The target is a NUDIX hydrolase from Pseudomonadota, a member of an enzyme family known for cleaving nucleoside diphosphate derivatives. The site in question is a patch of helices, loops and a short stretch of strand, where hydrophobic and charged side chains mingle.

Target sequence: MAGVEVDPQMKEISNVILMRDNKILLGLRSADRATFPGCWAVPGGHLEPGETAEEAALREMQEELGVSVGNLSVLEPIALEADNQSILFHMFTATQWQGGEPLIQNEEHSKIHWFSITEACVLENLALEGYRKCFSALTED

The binder was a nanobody, numbered here sequentially along its chain rather than by an antibody scheme.

Starting sequence: EVQLVESGGGLVQAGESLRLSCAASGSSSEFDYMGWYRQPPGKQREGVAAIIGKGKIFYAESVKGRFAISKANAKNTVYLQMNSLRPEDTAVYYCKVSLGFNSYWGQGTQVTVSS

The predicted pose of the binder on its target:
């Protein structure tokens, strides 16, 4: 057995938490999205066939925010069971990128905002409750 | 199945203190998130304080230094000590707990701070 077997119904998503000045960047999902409309989410998207989680993370940052991320740090993934689907969110952080200020490049988000980690942890409308534990781990004790 | 019982609200004068409590029942596991939100009159509900994961504590800037959140794990109970209350703290306060990806809300308790 070569590594972890993937359920054929499992979806995989890569998310990147861009970090700057002790803040993290979240996107407000557009009101017309099929999932989590109007919720703050970590930017990212689905893996394409044949992509690794890291490759998808880099591609999504370019597509969604127009930035080329230099280094990714791996965080604990978030696993969600919903509607007879398993979804695995590969979570990354990045503190360095090229391409200037991250800016919305498509209609998937209506806006982006830099939150302090404390603010992000207590937002009512986060797309995933699992984000809170993830964000809380980014602060110093 | 998870049920939340909130208590401790009421009417107080500015500068006074209140202590809210929220007891959660119907779960044998510890919650990953226990916290408080509030909805001021005519405004959107906002986060106030939370205990997340292995006990990391977070506060909204508007209450930092005045409010203190704590929990009693043996009773699955979260508390909010509210000191130096201001009229701006007037709101319905809701407790929220989460286990995994499920979240549960209390029905709310009114806190009114008169000047």
């Amino acid at each position: 057995m070569a590594g972890v077997e993937v359920d054929p119904q499992m979806k995989e998503i890569s998310n990147v938490i861009l970090m700057r000045d002790n803040k993290i960047l979240l996107g407000l999902r557009s009101a017309d999205r099929a999932t989590f409309p109007g919720c703050w989410a970590v930017p990212g998207g689905h893996l394409e066939p044949g992509e690794t989680a890291e490759e998808a993370a880099l591609r999504e940052m370019q597509e969604e925010l127009g930035v080329s991320v230099g280094n990714l740090s791996v965080l604990e993934p978030i696993a969600l069971e919903a509607d007879n689907q398993s979804i695995l969110f590969h979570m990354f952080t990045a503190t360095q990128w090229q391409g200037g200020e991250p800016l919305i490049q498509n209609e998937e988000h209506s806006k982006i905002h830099w939150f302090s980690i404390t603010e992000a942890c207590v937002l009512e409308n986060l797309a995933l409750e699992g984000y809170r534990k993830c964000f809380s781990a980014l602060t110093e004790d | 199945e998870v049920q939340l019982v909130e208590s401790g609200g009421g009417l107080v004068q500015a500068g006074e203190s209140l202590r809210l409590s929220c007891a959660a029942s119907g779960s044998s596991s510890e919650f990953d998130y226990m916290g408080w939100y509030r909805q001021p009159p005519g405004k959107q509900r906002e986060g106030v304080a939370a205990i997340i994961g292995k006990g990391k504590i977070f506060y909204a800037e508007s209450v930092k230094g005045r409010f203190a959140i704590s929990k009693a794990n043996a009773k699955n109970t979260v508390y909010l000590q509210m000191n130096s209350l201001r009229p701006e703290d007037t709101a319905v306060y809701y407790c929220k707990v989460s286990l995994g990806f499920n979240s549960y809300w209390g029905q709310g308790t009114q806190v009114t701070v008169s000047s």

Every structure and binding effect described here was predicted by computer, and none was measured at the bench. At each step, a script edited the best design so far, the current lead. The starting nanobody could not be placed on the target with confidence.

In step 1, the Phe58Tyr variant's predicted interaction with the target was weakened. The edit added a hydroxyl to a ring in CDR2, but neither version had a reliable pose, so no contacts could explain the result.

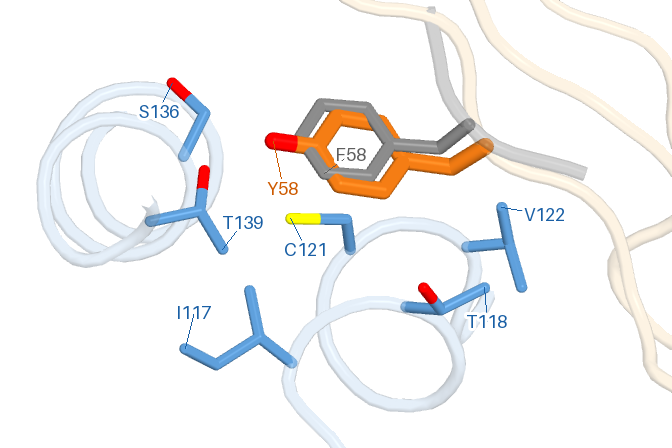
Phe58Tyr, with the old side chain in gray, the new one in orange and target residues, including Thr118, Cys121 and Ser136, in blue. Here and below, any dashes link polar atoms that lie close in one sampled model; the text follows the consensus of the predictions, so the two can differ.

Step 2 introduced Ile52Trp/Lys56Arg/Phe58Asn, and modelled binding weakened. This broader rewrite of CDR2 still left the binder's placement uncertain, and the starting design remained the current lead.

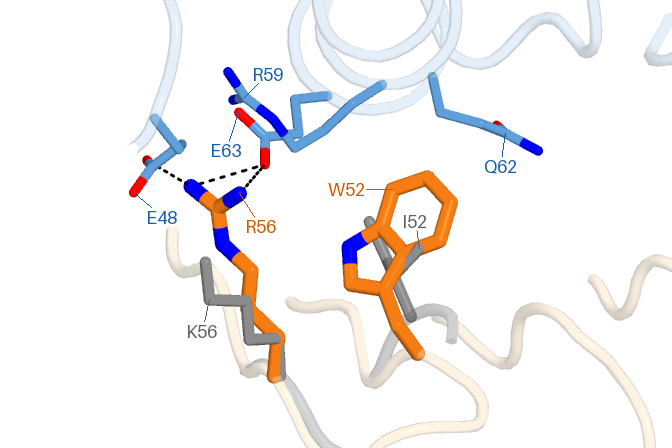
Lys56Arg and Ile52Trp near target Glu48, Arg59, Gln62 and Glu63, with the old binder laid onto the new pose.

In step 3, Tyr59Asp was predicted to perform far better than the current lead, and replaced it. The nanobody now had a well-defined pose, although its new Asp59, in CDR2, only grazed target Thr118. So slight a contact hardly explains the gain; the small, acidic side chain may have helped indirectly.

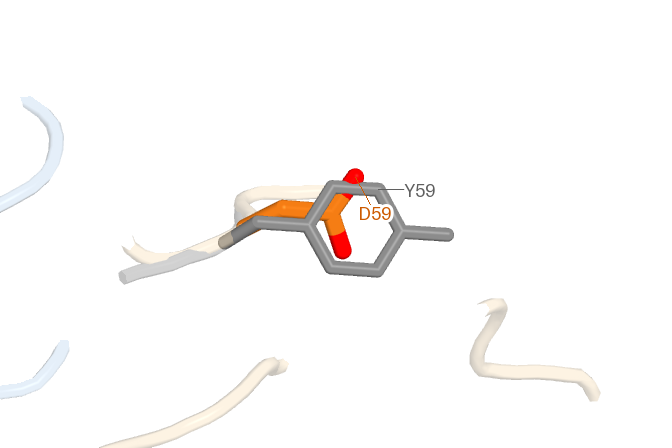
Tyr59Asp, with no target residue near enough to be drawn.

Step 4 retried Phe58Tyr: one to drop, with far worse predicted binding. The binder's Phe58 had rested against target Thr118, Cys121 and Ser136, and with tyrosine the pose became uncertain again. The extra hydroxyl may have been hard to accommodate in this particular version of the binder.

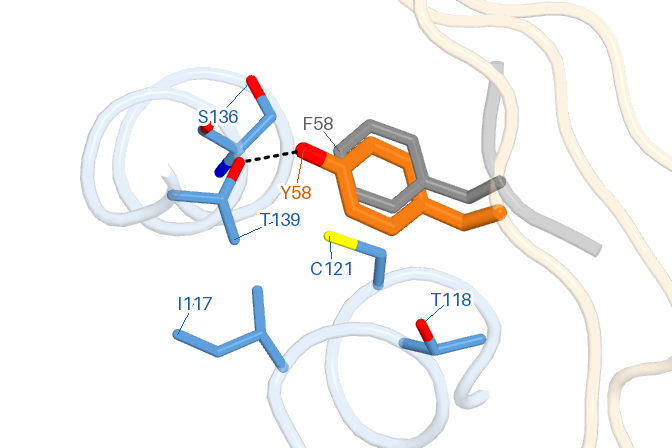
Phe58Tyr beside target Ile117, Thr118, Cys121, Ser136 and Thr139.

In step 5, the Ser28Asp variant's computed affinity appeared lower than the current lead's. Neither side chain at this CDR1 position made lasting contact with the target. However, the binder's framework Tyr37 lost its hydrogen bond to the backbone of target Val122, suggesting an indirect effect.

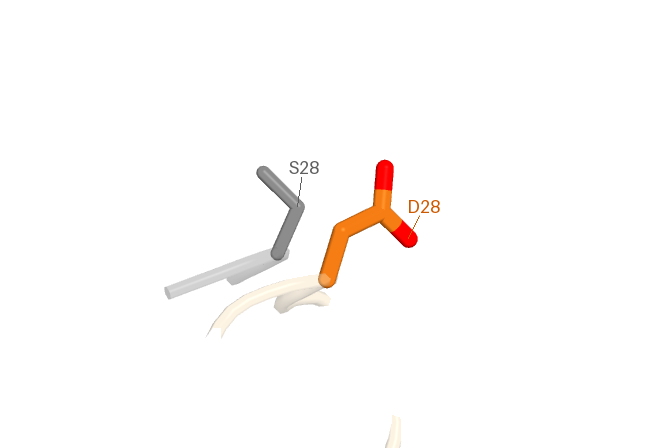
Ser28Asp, with no target residue within drawing range.

With Tyr33Thr, in step 6, the binder was expected to bind about equally well, and the edit was not kept. Threonine in CDR1 leaned on target Arg132, as the larger ring had. Binder Phe58 gained contact with target Thr139, perhaps offsetting the hydrogen bonds lost by binder Tyr37 and Ser98.

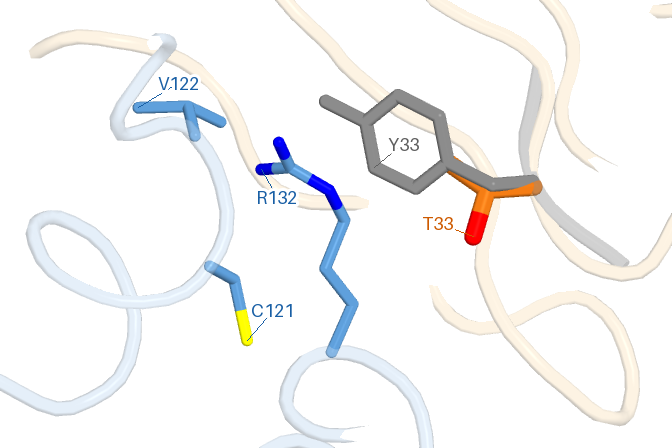
Tyr33Thr with target Cys121, Val122 and Arg132.

In the Ser98Ala variant of step 7, the modelled interaction was weakened. Ser98, in CDR3, had hydrogen-bonded to target Glu129, whereas alanine, lacking the hydroxyl, only brushed it. That bond seemed useful to the design as it then stood, and serine stayed.

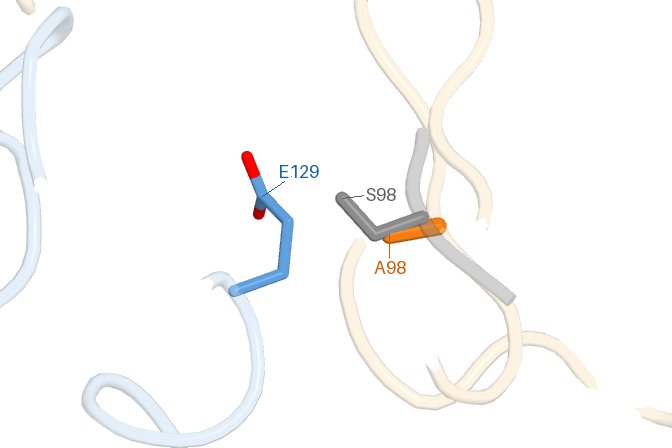
Ser98Ala next to target Glu129.

When step 8 introduced Phe101Glu, predicted binding improved, and the variant became the current lead. In CDR3, Phe101 had lain against the target's hydrophobic strand of Ile78, Ala79 and Leu80. Glutamate kept the Leu80 contact, reached Leu128 and Glu129, and hydrogen-bonded to the backbone of Glu129 and Gly130. Placing one acid near another looks unpromising, but backbone NH groups are good partners for a carboxylate, and those bonds probably outweighed the lost hydrophobic contact.

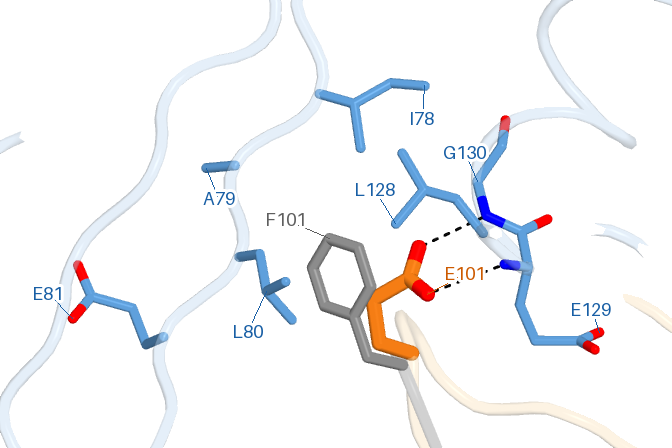
Phe101Glu among target Ile78, Ala79, Leu80, Leu128, Glu129 and Gly130.

Step 9 repeated Ser98Ala, now predicted to perform on par with the current lead. Alanine again gave up the hydrogen bond to target Glu129, but this time sat snugly against that residue. With binder Glu101 holding the same region, the hydroxyl may have mattered less. Serine was retained.

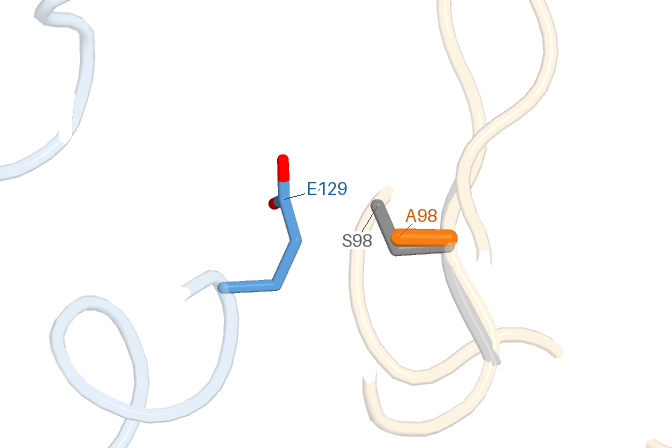
Ser98Ala and the target's Glu129.

Step 10 brought Ser28Asp/Phe58Tyr/Asn102Val: no predicted gain, no loss, and no change of lead. Binder Tyr58 kept the ring's old contacts and added hydrogen bonds to target Ser136 and Thr139, while positions 28 and 102 had no stable contacts. Elsewhere, binder Asp32 settled against target Lys133, but the binder lost its Tyr37 hydrogen bond and the packing of its Lys56 against target Ser136. These changes may have cancelled out.

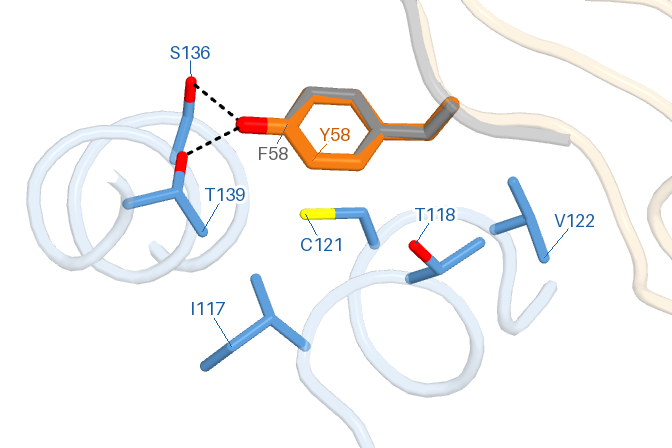
Phe58Tyr with target residues including Thr118, Cys121, Ser136 and Thr139.

In step 11, the Gly100Arg variant's computed affinity seemed about the same as the current lead's, and it was set aside. Arginine in CDR3 could in principle pair with target Glu129, but like glycine it only skimmed that residue.

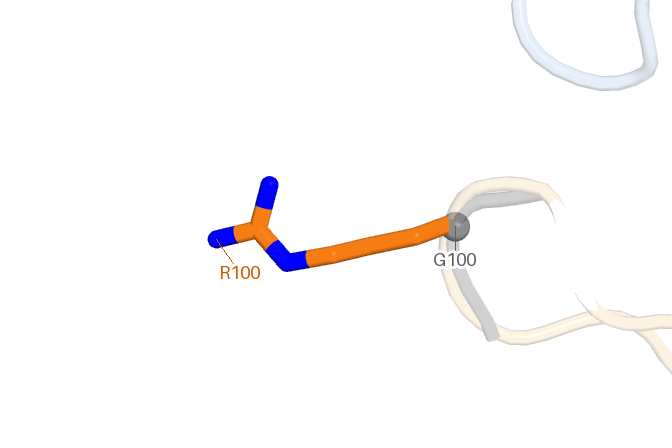
Gly100Arg, with no target residue close enough to show.

With Tyr33His, in step 12, the nanobody was predicted to bind about as well as before, and the current lead stood. Like threonine, histidine preserved the contact with target Arg132, while binder Tyr37 and Ser98 lost their hydrogen bonds. Covering that arginine apparently did not require tyrosine.

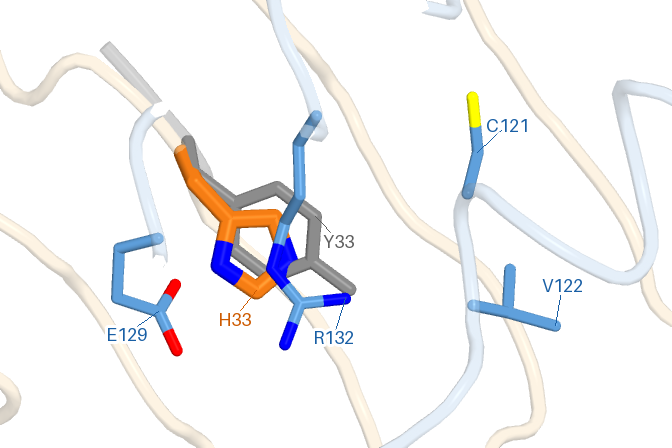
Tyr33His beside target Cys121, Val122, Glu129 and Arg132.

In step 13's Tyr33Gln/Phe58Asn/Lys96Trp variant, the predicted interaction was greatly weakened, and no trustworthy pose remained. The edits removed the binder's rings facing target Arg132 and Cys121, along with the salt bridge from CDR3's Lys96 to target Glu129. That lysine had also been near the like-charged Arg132, but any relief from repulsion was apparently outweighed. No single edit could be blamed.

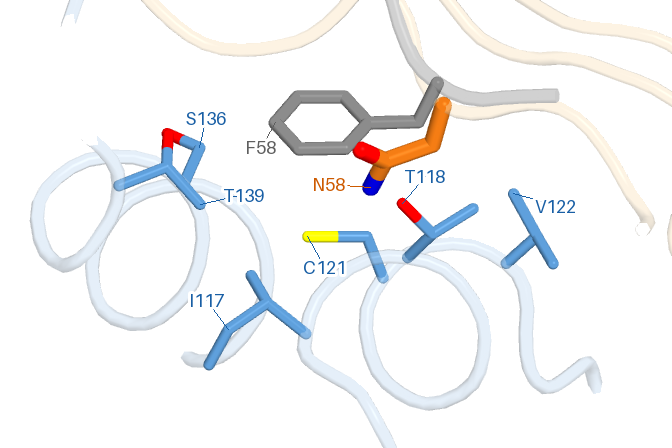
Phe58Asn near target Thr118, Cys121 and Ser136, with the variant laid onto the earlier design's pose.

When step 14 introduced Ile52Leu/Asp59His/Ser98Arg, modelled binding weakened sharply, and the placement again became unreliable. Ile52, in CDR2, had nestled among target Cys121, Arg132, Lys133 and Ser136, where leucine's different branching might fit poorly. Losing binder Asp59, or crowding the space by target Glu129 with arginine, could equally have been responsible.

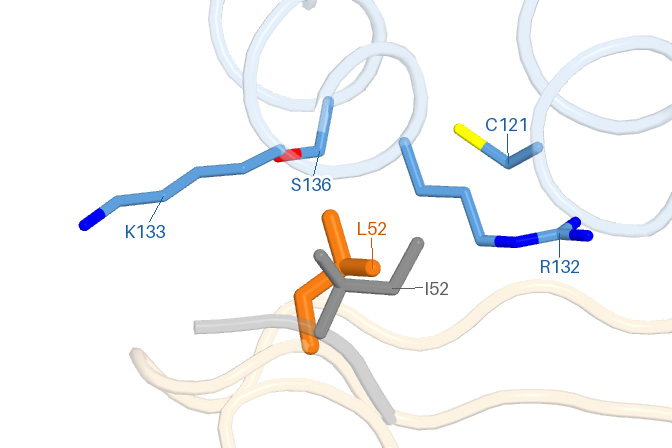
Ile52Leu among target Cys121, Arg132, Lys133 and Ser136, with the variant laid onto the earlier design's pose.

In step 15, Asp59Tyr was predicted to perform worse than the current lead. The restored tyrosine made only glancing contact with target Thr118, just as aspartate did. The preference for aspartate therefore held, still unexplained by contacts, although this time tyrosine allowed a defined pose.

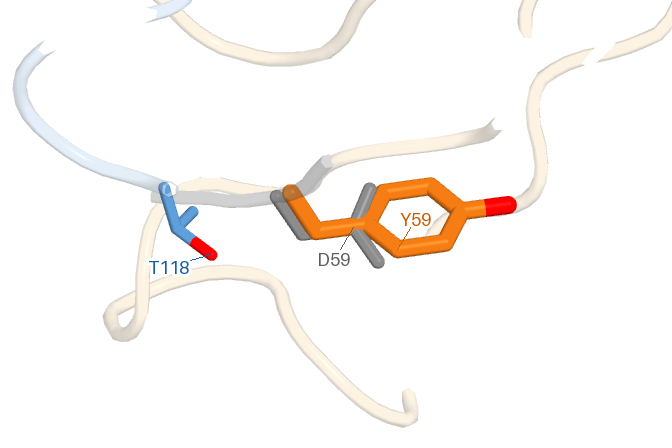
Asp59Tyr beside target Thr118.

Step 16 tried Lys56Thr/Asp59Leu/Glu101Asp: a variant to drop, with far worse computed binding. In CDR2, Lys56 had hydrogen-bonded to the backbone of target Ser136 and Thr139, whereas threonine scarcely reached them. Binder Asp101, one methylene shorter than glutamate, kept only target Leu80 and lost its backbone bonds. Leu59 made no lasting contact, and binder Phe58 traded target Cys121 and Ser136 for Val122. Lost reach is a plausible cause, though the edits were not tested separately.

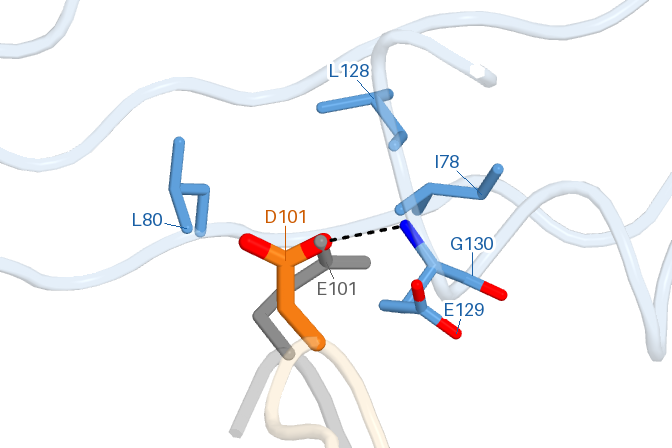
Glu101Asp with target Ile78, Leu80, Leu128, Glu129 and Gly130.

In step 17, the Tyr33Thr/Phe58Tyr/Asn102Val variant's predicted affinity appeared higher, and it became the current lead. Binder Tyr58 again hydrogen-bonded to target Ser136 and Thr139, Thr33 kept contact with target Arg132, and Val102 in CDR3 had no steady partner. The surrounding changes of step 10 recurred, and binder Ser98 also lost its hydrogen bond. This variant differed from step 10's only by including Tyr33Thr and omitting Ser28Asp, so either difference, or both, could have tipped the balance.

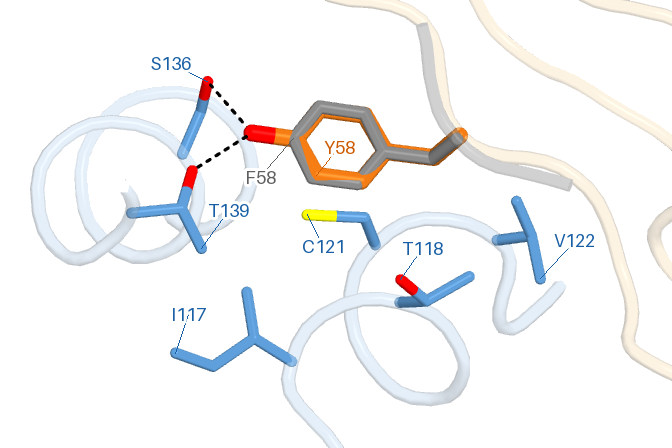
Phe58Tyr among target Ile117, Thr118, Cys121, Val122, Ser136 and Thr139.

The best design overall thus carried Tyr33Thr/Phe58Tyr/Tyr59Asp/Phe101Glu/Asn102Val. It had a confidently modelled interface and was predicted to bind far better than the starting nanobody.

Final sequence: EVQLVESGGGLVQAGESLRLSCAASGSSSEFDTMGWYRQPPGKQREGVAAIIGKGKIYDAESVKGRFAISKANAKNTVYLQMNSLRPEDTAVYYCKVSLGEVSYWGQGTQVTVSS

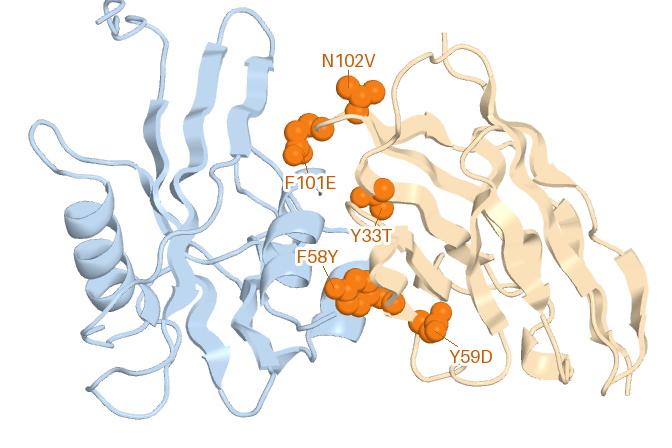
The whole final complex, with the target in pale blue, the binder in pale orange and side chains that differ from the start as orange spheres.

Against this target, the predictions favor a CDR2 that combines hydrophobic packing with polar reach. The binder's Ile52 and an aromatic ring at 58 covered the surface around target Cys121 and Ser136, while its long Lys56 bonded to the target's backbone and formed a salt bridge with Asp141. Tyrosine at 58 offered extra hydrogen bonds, but only in combinations that included Glu101 and Val102. Aspartate was preferred over tyrosine at 59, despite minimal contact.

In CDR3, they favor glutamate at 101 to meet the backbone of target Glu129 and Gly130, with binder Lys96 and Ser103 also engaging Glu129. Salt bridges from binder Asp32 to target Lys133 and from binder Arg45 to target Glu124 completed the modelled interface, though neither was tested by an edit. Binder position 33 tolerated threonine or histidine, and 100 tolerated arginine. The predictions argue against aspartate at 28 as a lone edit, and against combinations that shorten the side chains at 56 and 101, strip out the ring at 58 along with Lys96, or disturb Ile52, Asp59 and Ser98 together.